The target was 50S ribosomal protein L19 from Lactococcus.

Target sequence: MTQITIKNLITIDQQTETIHQTFSGDYYQKNQSHFLVYQNELAEKVVMKYDHEMLTITRFSTPSTLIKLHPKVSTQAVITTPVGQQVFDVKTKKHEMIPEGFKTDYEFFQGDTKIAQYALSVRFEEE

Starting nanobody sequence, numbered sequentially: QVQLQESGGGLVQAGGSLRLSCAASGTIYRFNYMGWYRQAPGKERELVAGITNNGQTKYADSVKGRFTISRDNAKNTVYLQMNSLKPEDTAVYYCAVEDIPRGPVQGPKEYWGQGTQVTVSS

Modelled complex:
């Protein structure tokens, strides 16, 4: 049993929302990769896979949402809405491992317009 | 907090038209989805029409060709133009808003209006 604490500072249109959530889940390490697995507030399974280079988040919604966060590579996030999918370009500004977790800063774009920025901090503690 | 205020409902004869409006106030992200849903007595709530901030739309099959959704992003207001109304369109119509960019880690956040009655008489 692992306690997972998620802090996310989300800035959209100069307005900032601070998210602070705690979930019970699991931690695994396989080679250099670390895995945090939990169910979110919507009862969806979430898998965060990270190493010292990058973070991958899979949220098992319908359909599943996958985002890759790598400081050296621009990626895309596809978000499903009732009218269809929306695609955002993702630029990762910083990703670092910390004791028992990671910090990852990233931004969403549509074309050349920055639409959101995120400062994500995730820590875990064995119970 | 986001508050949604619907207006434009009422009683109309079959074949007539109504225009619904829904204004969002409070803190809402520019990149969002807005939609109209309806619920008739004894039935489940169903999507009528939806539109994103960049103009992508979807309509229920039962209203295609008769209803048109539009929005004014500067006013955070969504409209539903309902033409060629039928008694079967009688329902409470609800406005909904969803924050798109929050979604990848935290999931979407939905906001709902209180509803406005549309009654179509024969």
């Amino acid at each position: 049993m692992t306690q997972i604490t998620i802090k996310n500072l989300i800035t959209i249109d100069q307005q900032t929302e601070t998210i602070h959530q705690t979930f019970s889940g699991d931690y695994y390490q396989k080679n250099q990769s670390h895995f945090l697995v939990y169910q979110n507030e919507l009862a969806e399974k979430v898998v965060m896979k990270y190493d010292h280079e990058m973070l991958t988040i899979t949220r098992f919604s319908t359909p599943s949402t996958l985002i890759k966060l790598h400081p050296k590579v621009s990626t895309q996030a596809v978000i499903t809405t009732p009218v269809g999918q929306q695609v955002f370009d993702v630029k990762t500004k910083k990703h670092e491992m910390i004791p028992e977790g990671f910090k990852t800063d990233y931004e969403f774009f549509q074309g050349d317009t920055k639409i959101a920025q995120y400062a994500l901090s995730v820590r875990f503690e064995e119970e | 907090q986001v508050q949604l205020q619907e207006s434009g409902g009422g009683l109309v004869q079959a074949g007539g038209s109504l225009r619904l409006s829904c204004a969002a106030s409070g803190t809402i992200y520019r990149f969002n989805y807005m939609g109209w849903y309806r619920q008739a007595p004894g039935k489940e709530r169903e999507l009528v029409a939806g539109i994103t901030n960049n103009g992508q739309t979807k309509y229920a099959d039962s209203v295609k060709g008769r209803f048109t959704i539009s929005r004014d992003n500067a006013k955070n207001t969504v409209y539903l133009q309902m033409n060629s109304l039928k008694p079967e369109d009688t329902a409470v119509y609800y406005c909904a808003v969803e924050d798109i960019p929050r979604g990848p880690v935290q999931g979407p956040k939905e906001y709902w209006g209180q509803g406005t009655q549309v009654t179509v008489s024969s």

All structures and effects on binding were predicted by computation, and none was tested experimentally.

The first variant changed binder Tyr33 to Pro, Ile100 to Asp and Pro108 to Gln. Tyr33 had rested on target Pro82 and Val83, and Ile100 on target Thr81, Gln86 and Phe88, while Pro108 was peripheral. Predicted recognition of the target was poorer than in the starting design, which remained the baseline. Pro33 retained target Val83 but lost Pro82, and Asp100 made only glancing contact. Placing a charge near target Phe88 was probably unfavorable, although its effect was not isolated.

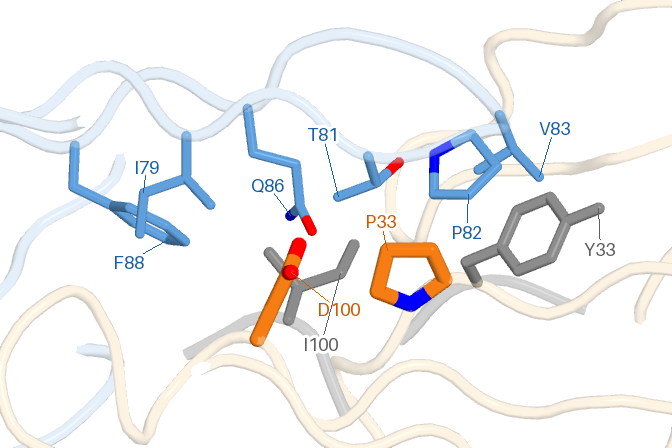
Tyr33 to Pro and Ile100 to Asp near target Pro82, Val83 and Phe88, with old side chains gray, new ones orange and target residues blue. The close-ups each come from a single predicted structure, whose polar contacts are dashed; only those that persist from model to model count as bonds in the text.

Binder Tyr29, which touched target Ile12 and hydrogen-bonded to Glu17, was changed to Phe. The substitution was predicted to be neutral and was not kept. Lacking the hydroxyl, Phe29 held no stable contact, but new interactions from binder Thr52 and Asn53 may have compensated.

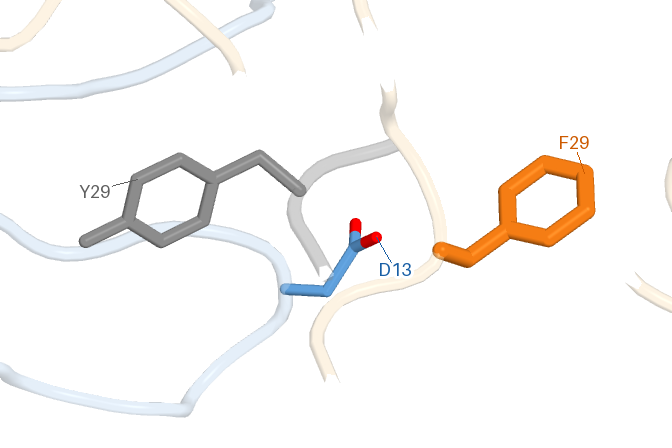
Tyr29 to Phe near target Asp13, with the old binder superimposed on the new pose.

Binder Tyr33 to Arg, Asn54 to Met and Pro108 to Met replaced the ring lying on target Pro82 and Val83 along with two marginal residues. Modeled binding appeared diminished, and the baseline stood. Arg33 reached only target Val83, and Met108 met target Ile79. The added packing may not have made up for losing the aromatic ring.

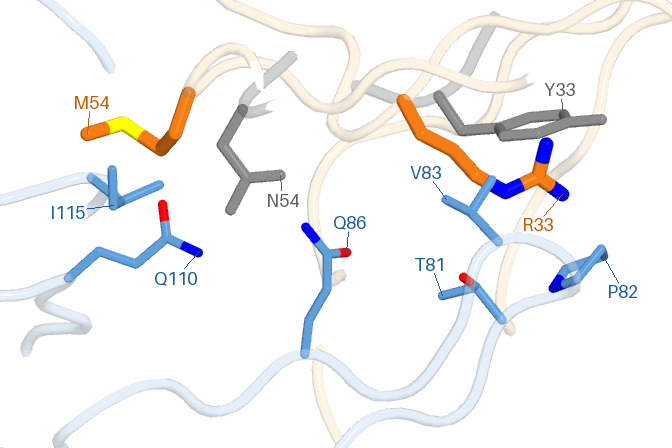
Tyr33 to Arg and Asn54 to Met near target Pro82, Val83, Gln86 and Gln110.

Binder Thr57, which only grazed target Val83, was changed to Ile. The variant was expected to bind as before and was not retained. Ile57 had no consistent partner, suggesting that this position contributed little to the interface.

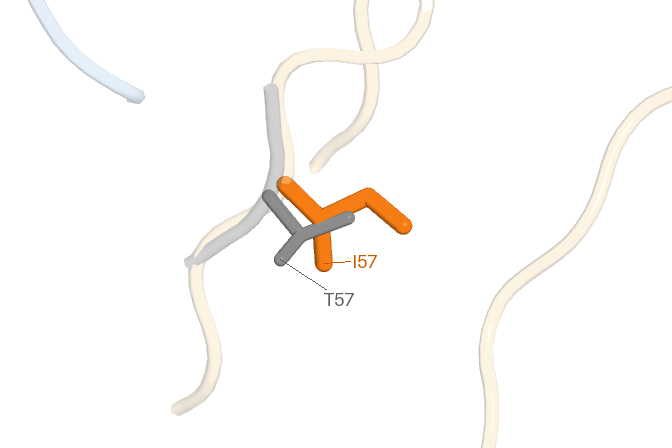
Thr57 to Ile, with no target residue near enough to be drawn.

Binder Arg102 to His altered a residue that formed a salt bridge with target Glu17. Computed binding was unaltered, and Arg stayed. His102 hydrogen-bonded to the same glutamate, so a polar contact apparently sufficed in place of the charge pair.

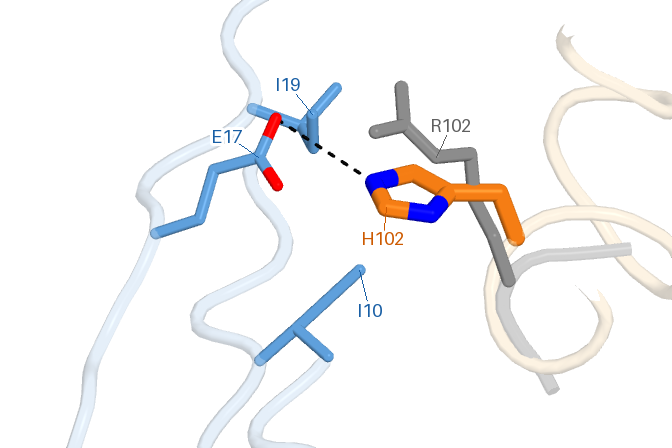
Arg102 to His near target Ile10, Glu17 and Ile19.

Binder Gly107, at the fringe of target Leu42 and Arg59, was changed to Phe. Predicted recognition equaled that of the baseline, which was retained. The ring lay against target Glu41 and Leu42, but binder Tyr29 lost its contacts, so gains and losses may have canceled.

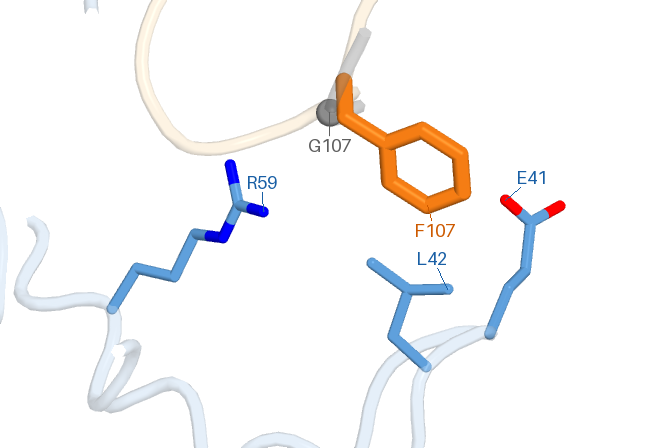
Gly107 to Phe near target Glu41, Leu42 and Arg59.

The next variant combined binder Phe31 to Val, Gly50 to Tyr and Gly107 to Gln. Phe31 had contacted target Gln110 and Ile115, whereas both glycines scarcely reached the target. The combination was predicted to be strongly detrimental and was discarded. Tyr50 met target Val83 and Gln107 hydrogen-bonded to target Glu41, but Val31 disengaged and binder Tyr33 left target Pro82. Bulk at position 50 may have displaced neighboring contacts, though it was not tested alone.

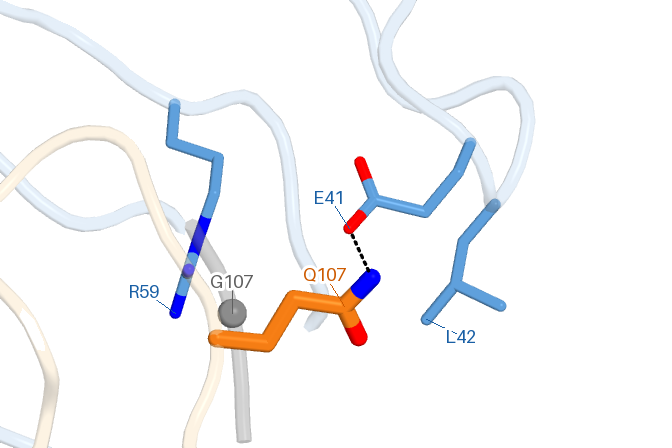
Gly107 to Gln near target Glu41, Leu42 and Arg59.

Binder Thr27, which leaned on target Gln15, was changed to Val. Modeled binding appeared unaffected, and Thr was kept. The similarly sized but nonpolar Val27 only brushed that glutamine, suggesting that the contact was dispensable.

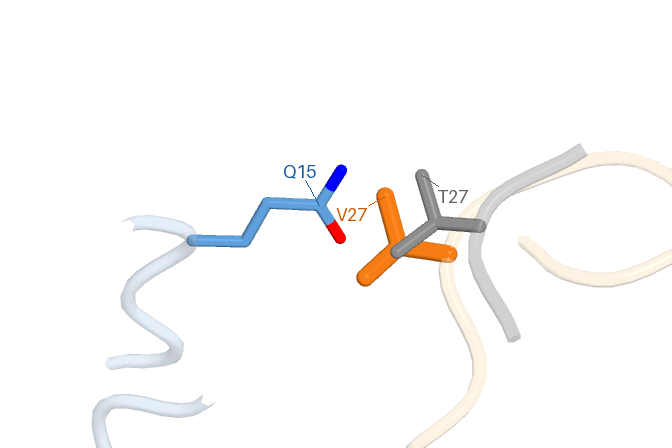
Thr27 to Val near target Gln15.

Binder Phe31 to Met exchanged the ring against target Gln110 and Ile115 for a flexible chain. The variant was expected to bind as before and was not adopted. Met31 found no lasting contact, but binder Ile100 gained packing against target Ile12 and Ile115, possibly offsetting the loss.

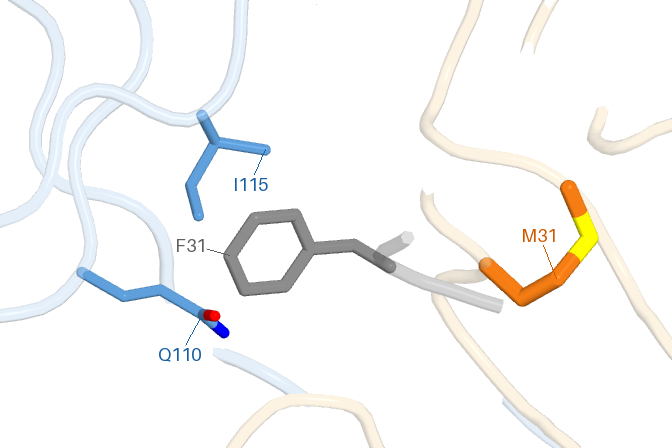
Phe31 to Met near target Gln110 and Ile115.

Binder Tyr33 to Arg, Gly50 to Ala and Pro104 to Val were made together. Tyr33 had covered target Pro82 and Val83, with Gly50 nearby, while Pro104 touched target Phe108 and made a backbone hydrogen bond to target Arg59. Weaker binding was computed, and the baseline stood. Val104 kept that bond and packed among target Ile57, Thr65, Ile67 and Ile79. However, Arg33 traded target Pro82 for Thr81 and binder Gln56 lost its contacts, so disruption around target Val83 was a plausible cause.

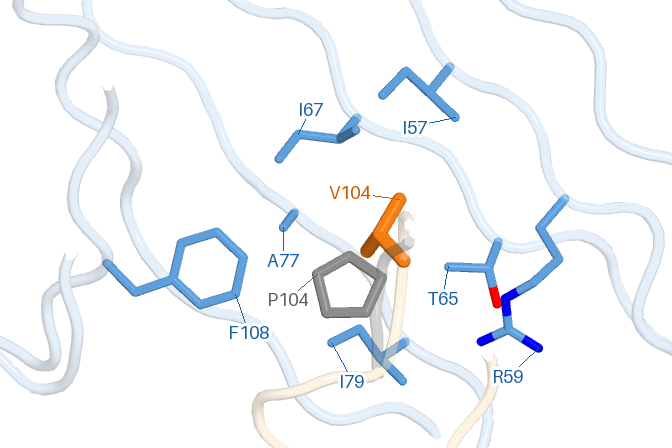
Pro104 to Val near target Ile57, Arg59, Ile67, Ile79 and Phe108.

Binder Pro101, which touched target Ile12 and made a backbone hydrogen bond to target Tyr118, was changed to Val. Predicted recognition improved, and this variant became the baseline. Val101 preserved both interactions and also reached target Phe88 and Ile115, while binder Val105 gained contact with target Ile57. The branched side chain probably filled the hydrophobic site more fully than the proline ring had.

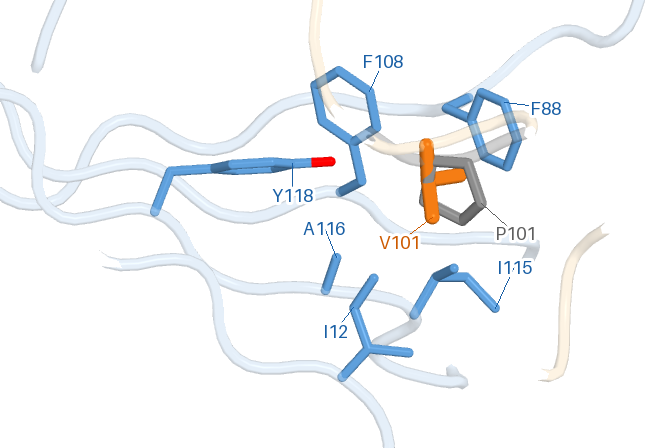
Pro101 to Val near target Ile12, Phe88, Ile115 and Tyr118.

Binder Val105, which sat against target Met48 and Ile57, was changed to Ala. The substitution was predicted to be beneficial and was carried forward with Val101. Ala105 gave up that packing but formed a backbone hydrogen bond to target Asn40. Removing a branch close to the main chain may have let the CDR3 loop settle into a better bonding position.

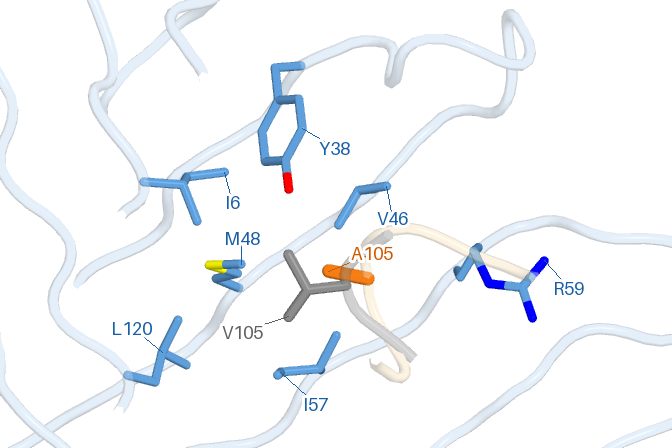
Val105 to Ala near target Tyr38, Val46, Met48 and Ile57.

Binder Phe31 to Tyr, Pro104 to Asp and Ala105 to Gln followed. In this baseline, Phe31 touched target Gln86, Phe88, Gln110 and Ile115, Pro104 lay on target Ile67 and Tyr106, and Ala105 bonded to target Asn40. Modeled binding appeared diminished, and the variant was dropped. Gln105 kept the backbone bond and Asp104 gained a salt bridge to target Arg59, but Tyr31 retained only target Ile115. Lost packing, or the cost of burying a carboxylate, may have outweighed the new charge pair.

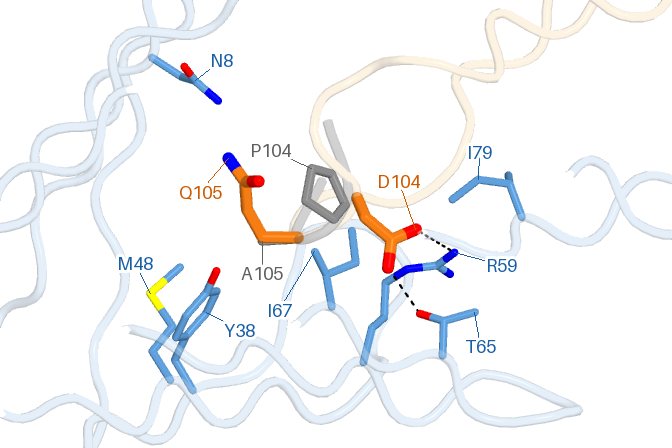
Ala105 to Gln and Pro104 to Asp near target Met48, Arg59, Thr65 and Ile67.

Another variant carried binder Phe31 to Ile, Gln56 to Arg and Gln106 to Glu. Phe31 had occupied the patch around target Phe88, Gln56 had hydrogen-bonded to target Gln86 and the Val83 backbone, and Gln106 had touched target Ile19. The variant was expected to bind as before and was not kept. Ile31 still met target Phe88 and Ile115, Arg56 bonded to the backbone of target Gln85, and Glu106 bonded to target Asn8. The new hydrogen bonds may have balanced those lost.

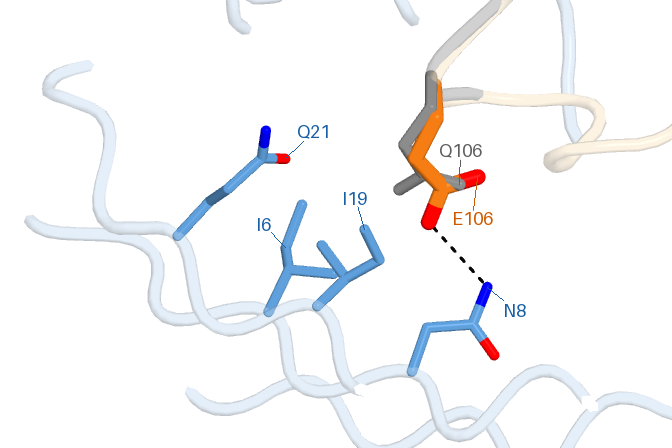
Gln106 to Glu near target Ile6, Asn8, Ile19 and Gln21.

Binder Tyr29 to Leu and Thr52 to Leu were then combined with Gln106 to Glu. Tyr29 had engaged target Ile12 and Glu17, Thr52 had skimmed target Val83 and Gln86, and Gln106 had rested on target Ile19. Tighter binding was computed, and all three substitutions entered the baseline. Leu29 kept target Ile12, Leu52 packed against target Val83 and Gln86, and Glu106 bonded to target Asn8 without leaving Ile19. Fuller nonpolar packing by Leu52 plausibly helped, but the individual contributions were unresolved.

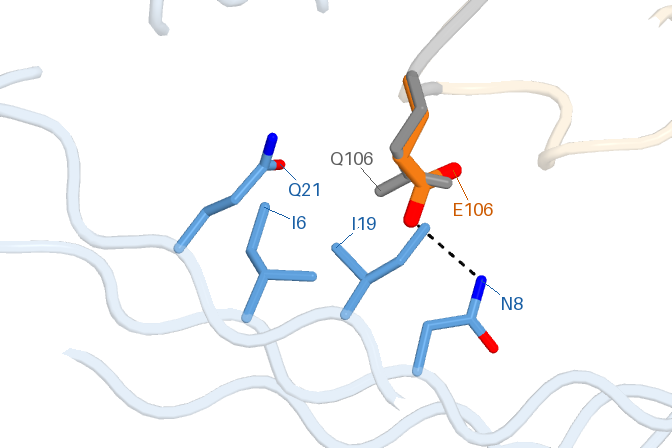
Gln106 to Glu beside target Asn8 and Ile19.

Binder Glu98 to Leu, Gly103 to Leu and Gly107 to Pro all fell in CDR3. Glu98 had contacted target Pro82, while Gly103 just reached target Tyr118, and Gly107 target Leu42 and Arg59. Predicted recognition was far poorer, and the baseline stood. Leu98, Leu103 and Pro107 met target Thr81, Ile79 and Leu42, respectively, but binder Gln56 lost its hydrogen bonds and binder Glu106 approached the like-charged target Glu41. Replacing flexible glycines may have reshaped the loop and shifted the binder.

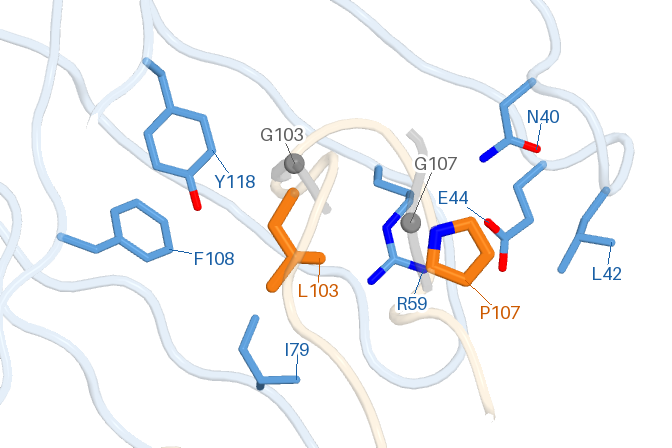
Gly107 to Pro and Gly103 to Leu near target Leu42, Arg59, Ile79 and Tyr118.

Binder Tyr33 to Met, Gly50 to Arg and Asp99 to Glu were tested together. Tyr33 had lain on target Pro82 and Val83, Gly50 at the edge of that valine, and Asp99 near the like-charged target Glu17. The set was predicted to be strongly detrimental and was rejected. Met33 and Arg50 both touched target Val83, but binder Gln56 lost its hold on it, and Glu99 left the charge repulsion unrelieved. The long arginine may have crowded this region.

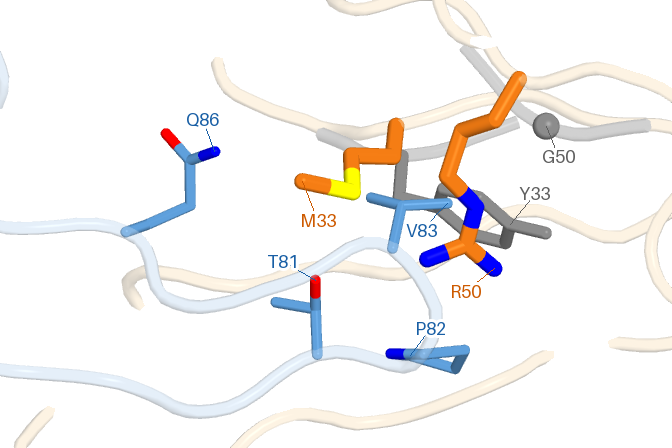
Tyr33 to Met and Gly50 to Arg near target Thr81, Pro82, Val83 and Gln86.

Binder Tyr33 to Phe, Gln56 to Arg and Gly103 to Leu altered two residues holding the target's Pro82 and Val83 loop and a glycine near target Tyr118. Modeled binding appeared diminished, and the variant was not kept. Phe33 preserved the ring's packing, Arg56 bonded to the backbone of target Gln85, and Leu103 had no stable partner. Binder Arg102 also lost the salt bridge it had by then formed with target Glu41. A disturbed CDR3 was one possibility, but the contacts did not single out a cause.

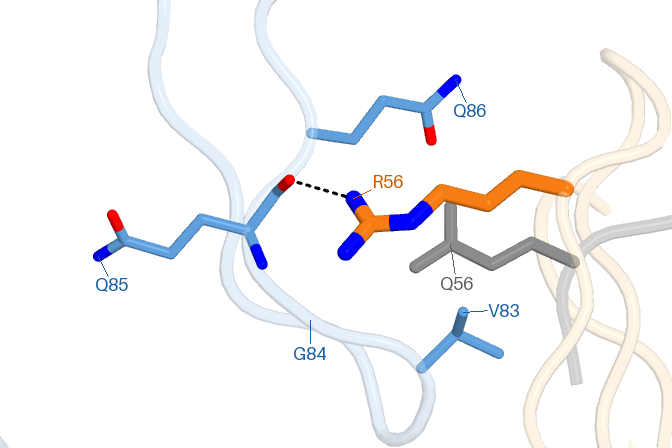
Gln56 to Arg near target Val83, Gly84, Gln85 and Gln86.

The best design carried Tyr29 to Leu, Thr52 to Leu, Pro101 to Val, Val105 to Ala and Gln106 to Glu. It was predicted to bind far better than the starting nanobody, with a confidently modeled interface.

Final sequence: QVQLQESGGGLVQAGGSLRLSCAASGTILRFNYMGWYRQAPGKERELVAGILNNGQTKYADSVKGRFTISRDNAKNTVYLQMNSLKPEDTAVYYCAVEDIVRGPAEGPKEYWGQGTQVTVSS

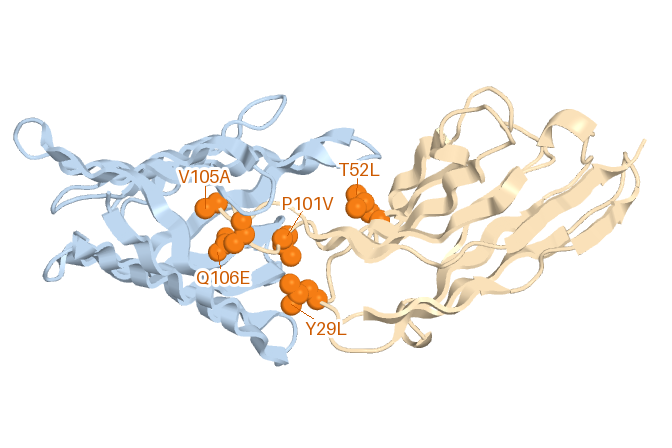
The final complex, with the target pale blue, the binder pale orange and side chains that differ from the start as orange spheres.

Overall, the predictions favored a CDR3 anchored through its backbone, with binder Val101, Pro104 and Ala105 hydrogen-bonded to target Tyr118, Arg59 and Asn40, respectively. The clearest preferences, each isolated by a single substitution, were for a branched hydrophobic Val at position 101, against target Phe88, and for the smaller Ala over Val at 105. Around target Pro82, Val83 and Gln86, the favored binder presented an aromatic Tyr33, a nonpolar Leu52 and a hydrogen-bonding Gln56, although Leu52 was supported only jointly with Leu29 and Glu106. Binder positions 27, 29, 31, 57, 102 and 107 each tolerated a single substitution without predicted gain.

The predictions disfavored every variant that replaced binder Tyr33 or Pro104, added a side chain at Gly50 or Gly103, or put Asp at position 100. These cautions rested on combined substitutions, so none could be assigned to one residue. Across those variants, new contacts did not bring tighter predicted binding when established ones were lost.